# Nanobody mutants against a fatty acid-binding protein-like target from Psoroptidia

Target sequence: MAQVIPNDERFFGKFKLISSDNFDAFLKEIGVGFMQRKAANLASPDLELIKEEDGWTTIKVKTPIKNVVNRFKLGEFFQETRVDGKVCKSKVTFEPPNKFIQMQWDDNLEIKYVREFVDNKINVTSTCNGVECLRVYERADK

Starting nanobody, numbered sequentially along the chain: QVQLVETGGGLVQPGGSLRLSCTASGFTVIDYVMTWYRQAPGKQRELVAVIAPRTRRTNYTDSVRGRFTISRDNTKNMVYLQMNSLKPEDTAVYYCNVWLSDSWGQGTQVTVSS

Folding the sequences together gives this model.
Amino acid sequence: MAQVIPNDERFFGKFKLISSDNFDAFLKEIGVGFMQRKAANLASPDLELIKEEDGWTTIKVKTPIKNVVNRFKLGEFFQETRVDGKVCKSKVTFEPPNKFIQMQWDDNLEIKYVREFVDNKINVTSTCNGVECLRVYERADK
Amino acid sequence: QVQLVETGGGLVQPGGSLRLSCTASGFTVIDYVMTWYRQAPGKQRELVAVIAPRTRRTNYTDSVRGRFTISRDNTKNMVYLQMNSLKPEDTAVYYCNVWLSDSWGQGTQVTVSS
């Protein structure tokens, strides 16, 4: 049964990373190597969330060579590539009134991302094997 | 079109120095995490140095820390790797790139041998 993202503009637009807590420990827990973790900790990628037609949602991370673009429908599996190049299976569900829960799997791990939309911010809690990271994004398109 | 061209490699004795250069076109190096990788024969490509966008924050793998320095010249849109106190184990093809890019240049060969 397909879920539909609520027609609520607060869930879409452009956001920039404004804080990051425990990200290195989280990346280490999911198996990201030392230098890739250092590179990731130096990056401050912008996010763009776009409501597409037919229930698709697009997340863009801009790079100079290509945008990293993931498209999904709520409740349906999709593939994505992790920062260390590992291909993972993901599924996103909506928890009313304001949370999107992403489950992500590879052969060895189960990873959870909870994106909570509060005011002009997204609080992203990432968890694997009890290791938790909080990254906060702030709306940048107004 | 995005291009990365690495130069400055060569044959050098142990203890010597080389400066590698990376000329970037199609994008502005100051806006991205820029990297140097190396690949020795029969080995996987290894990320050895990174530099933050807009700042001079850097990081290095332990095997090169204190010997290698990544830097950039924003006016020339170039990235450099200064390599000092070179060792035979530094022998590899060196590549620059934007972090997470899967588009590679030709690289530049560094050979450290007596």

All structures and binding outcomes here are computational predictions, and none has been measured.

## 1. Position 97

Q: What does p.Asn97Asp do in the nanobody's CDR3?

A: It is computed to be strongly unfavorable and is dropped. Asn97 only grazes the target's Ile65, and the mutant cannot be placed reliably. A charge near a hydrophobic residue may be costly, but so faint a contact explains little.

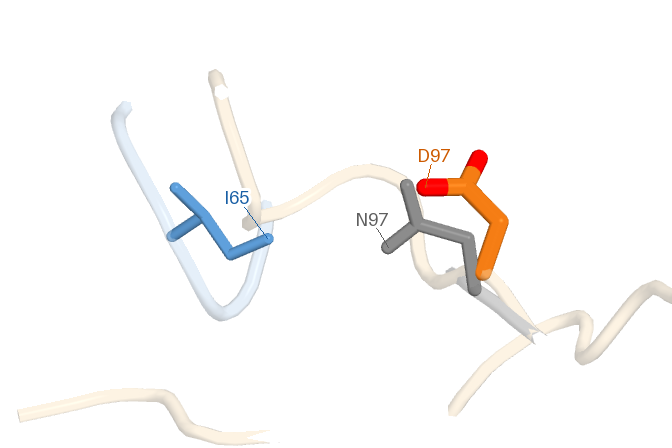
The p.Asn97Asp mutant overlaid on the earlier pose near target Ile65, with the old side chain gray, the new one orange and target residues blue. Each close-up shows one of several predicted models, with close polar atoms joined by dashes; the text follows the consensus of the predictions, so the two can differ.

## 2. Position 53

Q: How does p.Pro53Gly in CDR2 fare?

A: The computed effect is about neutral, and proline stays. Pro53 brushes the target's Leu42, while glycine makes no lasting contact, suggesting that this touch contributes little.

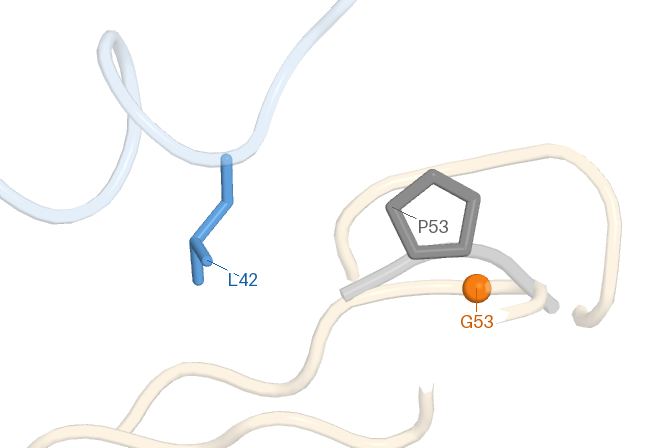
Mutation p.Pro53Gly beside target Leu42.

## 3. Position 50

Q: What follows from p.Val50Thr in CDR2?

A: The mutation is computed to be unfavorable, so valine remains. Val50 rests against Met35 and Leu42 of the target's helix, whereas threonine only skims these and Ala39. Swapping a methyl for a hydroxyl probably suits this nonpolar patch poorly.

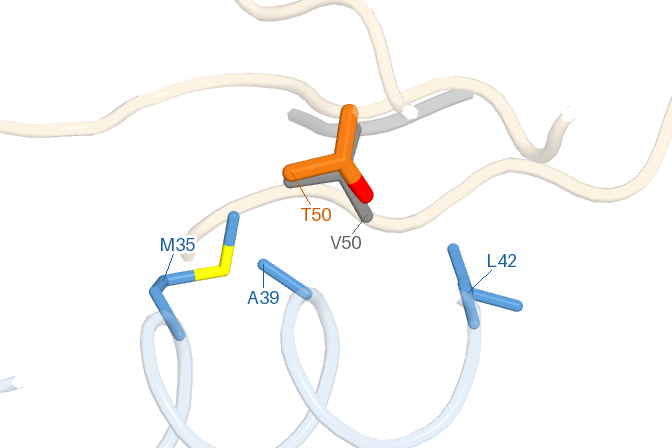
Mutation p.Val50Thr with target Met35, Ala39 and Leu42.

## 4. Position 99

Q: What is the effect of p.Trp99Tyr in CDR3?

A: Computed to be favorable, this mutant becomes the best design so far. Both rings lie against the target's Ala39, Ala40, Ala43 and Val83 and hydrogen-bond to its Gln36, but tyrosine also reaches the Gln36 backbone, which may explain the gain. The nanobody's Leu100 shifts from target Val83 to Pro45.

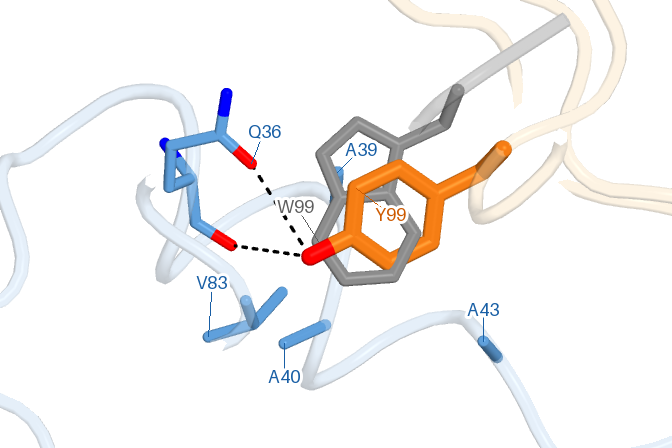
Mutation p.Trp99Tyr with target Gln36, Ala39, Ala40, Ala43 and Val83.

## 5. Positions 32 and 99

Q: How do p.Tyr32Ile in CDR1 and p.Tyr99Leu in CDR3 fare together?

A: The pair is computed to be strongly unfavorable, and both tyrosines stay. Tyr32 had covered the target's Pro64, and Tyr99 had bonded to its Gln36; the mutant has no dependable pose. Leucine's side chain cannot hydrogen-bond, but neither mutation can be blamed alone.

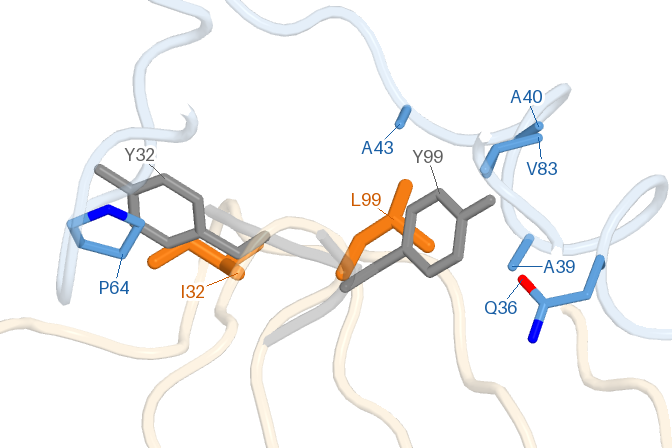
Mutations p.Tyr32Ile and p.Tyr99Leu overlaid on the earlier pose near target Gln36, Ala39, Ala40, Ala43, Pro64 and Val83.

## 6. Position 102

Q: What comes of p.Asp102Arg in CDR3?

A: This charge reversal is computed to be favorable and joins Tyr99 in the best design so far. Aspartate forms a salt bridge with the target's Lys66. Arginine instead lies against strand residue Thr81 and hydrogen-bonds to its backbone. The bridge appears dispensable, perhaps because it barely repays the cost of stripping water from the charges.

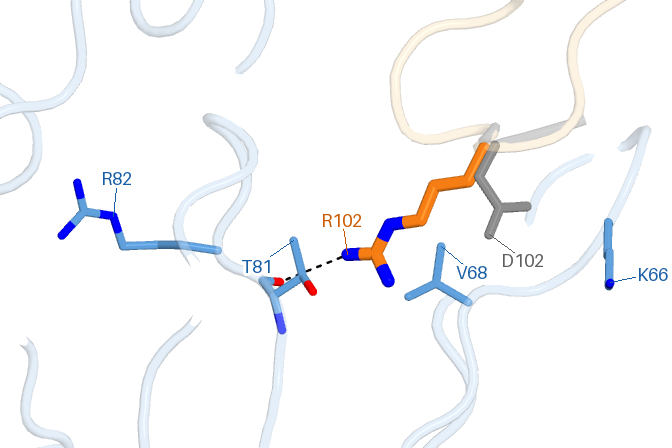
Mutation p.Asp102Arg with target Lys66, Val68, Thr81 and Arg82.

## 7. Position 100

Q: What does p.Leu100Ile do in CDR3?

A: Leucine is retained, as the swap is computed to be strongly unfavorable. Leu100 sits against Pro45 in a target loop, while the isoleucine mutant yields no trustworthy pose. Branching closer to the backbone may distort CDR3, though the contacts cannot confirm this.

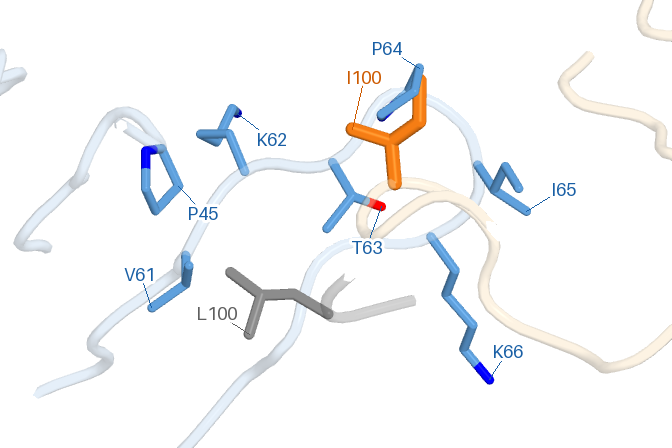
The p.Leu100Ile mutant overlaid on the earlier pose near target Pro45 and the stretch from Val61 to Lys66.

## 8. Position 59

Q: How does p.Asn59Arg in CDR2 turn out?

A: It is computed to be unfavorable and is set aside. Both residues touch the target's Lys38, but arginine brings like charges together. Repulsion may shift the nanobody, whose Tyr99 loses its hydrogen bonding to target Gln36 and whose Phe27 leaves target Ile65.

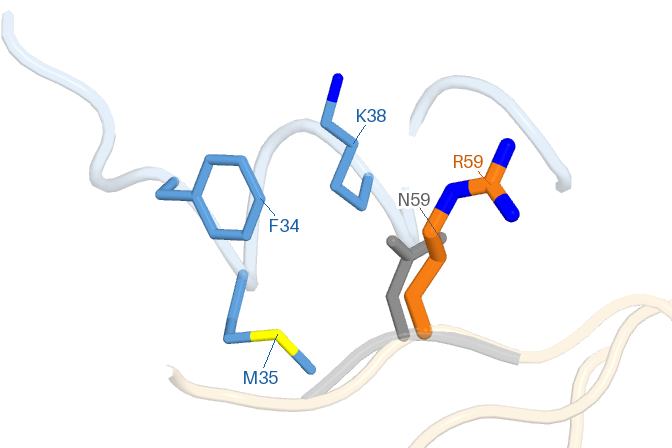
Mutation p.Asn59Arg with target Phe34, Met35 and Lys38.

## 9. Position 99

Q: What happens with p.Tyr99Trp, now that Arg102 is present?

A: The reversion is computed to be unfavorable, so Tyr99 stays. Tryptophan adds contact with the target's Val83 and still bonds to Gln36, but misses its backbone. The nanobody's Val50 and Arg57 meet target Leu42, while its Leu4 and Phe27 leave target Ile65. The larger ring seems to seat the nanobody less well.

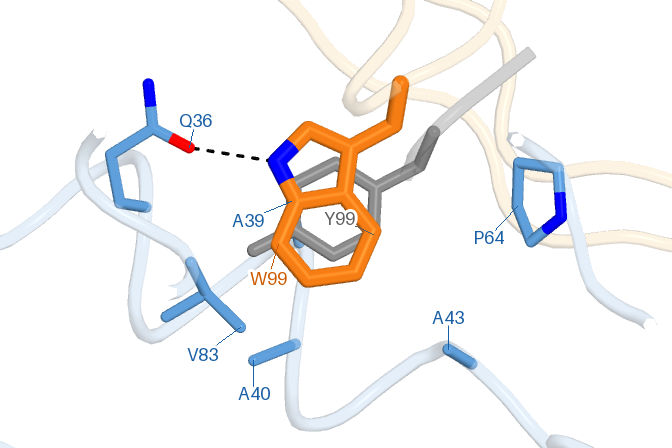
Mutation p.Tyr99Trp with target Gln36, Ala39, Ala40, Ala43, Pro64 and Val83.

## 10. Positions 101 and 102

Q: What do p.Ser101Met and p.Arg102Tyr do together in CDR3?

A: They are computed to be strongly unfavorable, and neither is kept. Methionine touches the target's Ile65 as serine does, but the nanobody's Leu4 and Phe27 lose that residue, possibly through crowding. Tyr102 gives up target Thr81 without finding a steady partner. The two effects cannot be separated.

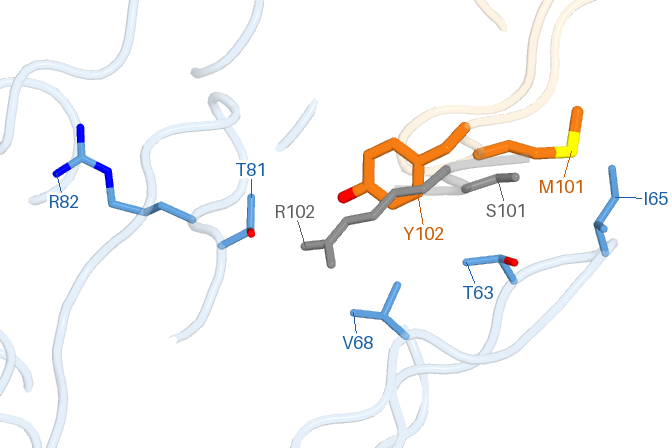
Mutations p.Ser101Met and p.Arg102Tyr with target Thr63, Ile65, Val68, Thr81 and Arg82.

## 11. Position 102

Q: What is the result of p.Arg102Gly?

A: Little changes in the computed outcome, and arginine stays. Glycine loses the target's Thr81 and merely grazes Lys66. The earlier gain here may therefore owe more to removing aspartate than to arginine's own contacts.

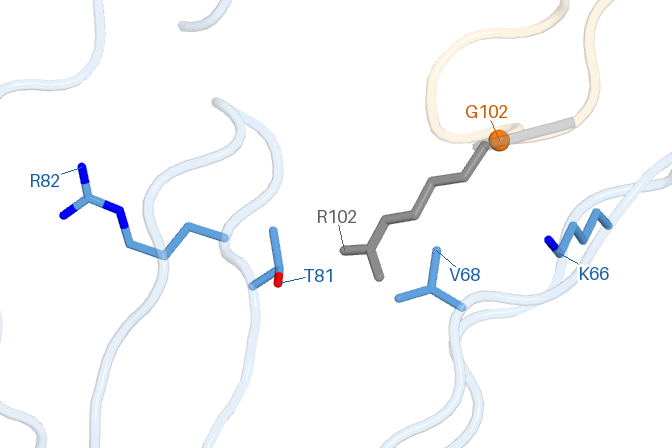
Mutation p.Arg102Gly with target Lys66, Val68, Thr81 and Arg82.

## 12. Position 101

Q: How does p.Ser101Phe in CDR3 fare?

A: This mutant is computed to be strongly unfavorable and is discarded. Phenylalanine still meets the target's Ile65, but the nanobody's Leu4 and Phe27 lose it, as they do in the methionine-containing mutant. Tyr99 also loses some hydrogen bonding to target Gln36. Bulk here probably pushes the partners out of register.

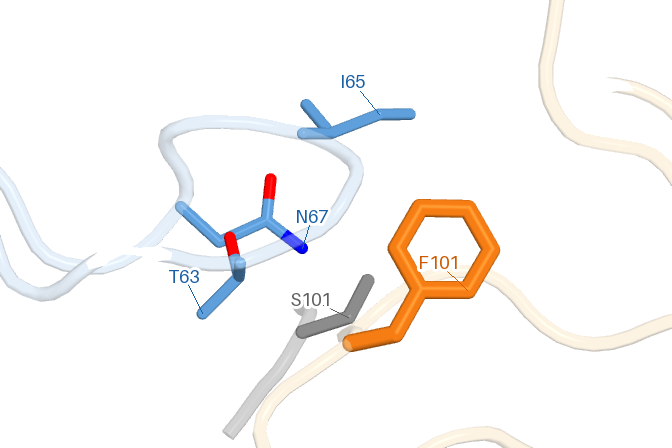
Mutation p.Ser101Phe with target Thr63, Ile65 and Asn67.

## 13. Positions 27 and 101

Q: What follows from p.Phe27Leu in CDR1 with p.Ser101Ala in CDR3?

A: Neither is carried forward, since the combination is computed to be strongly unfavorable. Phe27 had contacted the target's Pro64 and Ile65, and Ser101 its Ile65; no reliable pose emerges for the mutant. Losing the ring, the hydroxyl or both could be responsible.

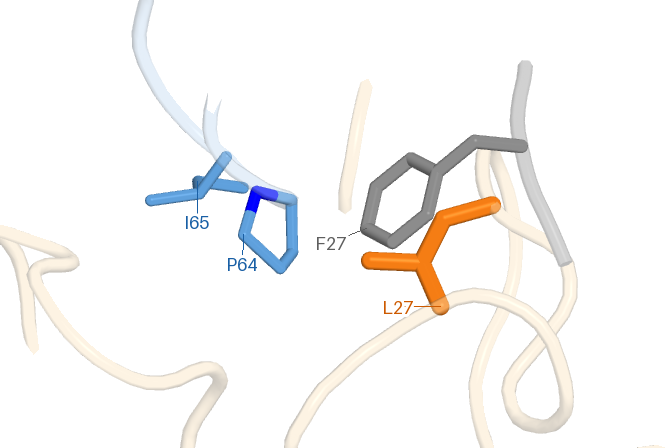
Mutation p.Phe27Leu with target Pro64 and Ile65.

## 14. Position 32

Q: What does p.Tyr32Val do in CDR1?

A: It is computed to be strongly unfavorable, leaving tyrosine in place. Valine still touches the target's Pro64, but nanobody Val98 loses Pro64, Leu4 loses Ile65 and Tyr99 loses the Gln36 backbone. New contacts from nanobody Tyr37 and Leu100 apparently fail to compensate. Aromatic rings pack well against proline, and this one may steady the pose.

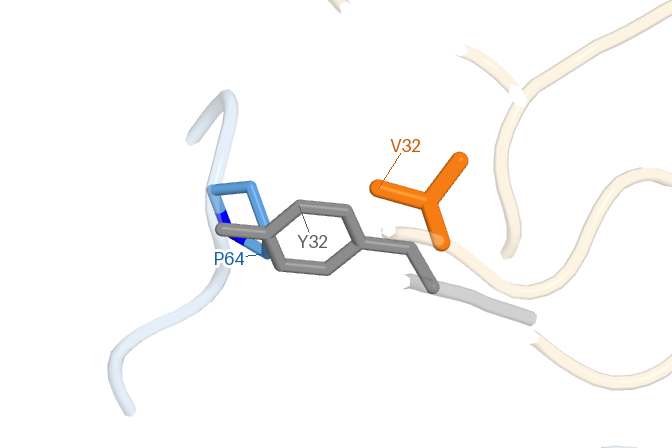
Mutation p.Tyr32Val beside target Pro64.

## 15. Position 32

Q: What about p.Tyr32Ala?

A: Alanine, too, is computed to be strongly unfavorable and is dropped. It keeps contact with the target's Pro64, with the same gains and losses elsewhere as valine. That pattern points to the missing ring as the likely cause.

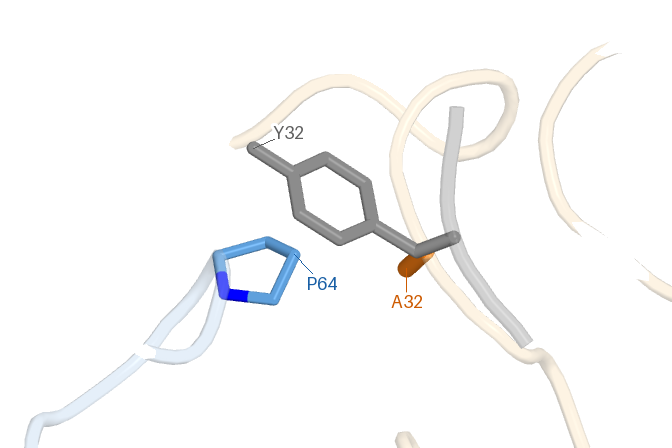
Mutation p.Tyr32Ala beside target Pro64.

## 16. Positions 32 and 50

Q: How do p.Tyr32Trp in CDR1 and p.Val50Ile in CDR2 fare together?

A: The pair is computed to be favorable, and both are kept. Tryptophan extends contact from the target's Pro64 to Thr63, while isoleucine adds Lys38 and Ala39 to valine's contact with Met35. Each plausibly fills more space while keeping its chemical character, but neither can be credited alone.

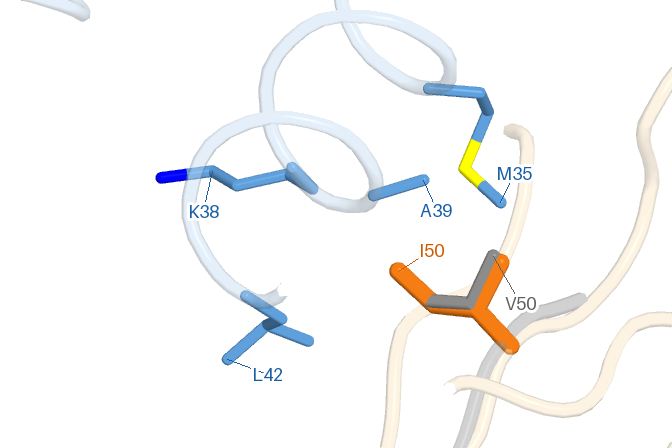
Mutation p.Val50Ile with target Met35, Lys38, Ala39 and Leu42.

## What this target wants

The best design overall carries p.Tyr32Trp, p.Val50Ile, p.Trp99Tyr and p.Asp102Arg. It is computed to be far more favorable than the start, with a confidently modelled interface.

Final sequence: QVQLVETGGGLVQPGGSLRLSCTASGFTVIDWVMTWYRQAPGKQRELVAIIAPRTRRTNYTDSVRGRFTISRDNTKNMVYLQMNSLKPEDTAVYYCNVYLSRSWGQGTQVTVSS

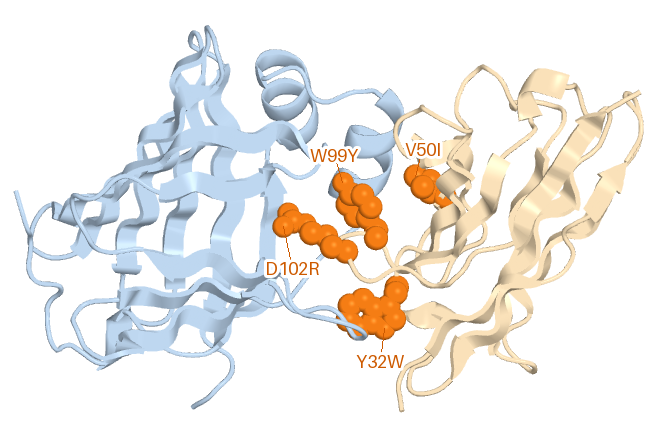
The final complex, with the target pale blue, the nanobody pale orange and side chains that differ from the start as orange spheres.

Along the target's helix from Met35 to Leu42, the predictions favor tyrosine at nanobody position 99, where it covers alanines and hydrogen-bonds to Gln36. They also favor a nonpolar side chain at 50 and a neutral one at 59, beside target Lys38.

At the target's Pro64–Ile65 loop, they favor a large aromatic residue at nanobody position 32 and keeping Phe27 and the small Ser101, although Phe27 is never varied alone. Asn97 and Leu100 are best retained. Position 53 tolerates glycine, and at 102 either arginine or glycine appears preferable to aspartate.

The predictions argue against small side chains at 32, threonine at 50, arginine at 59, aspartate at 97, isoleucine at 100 and bulk at 101.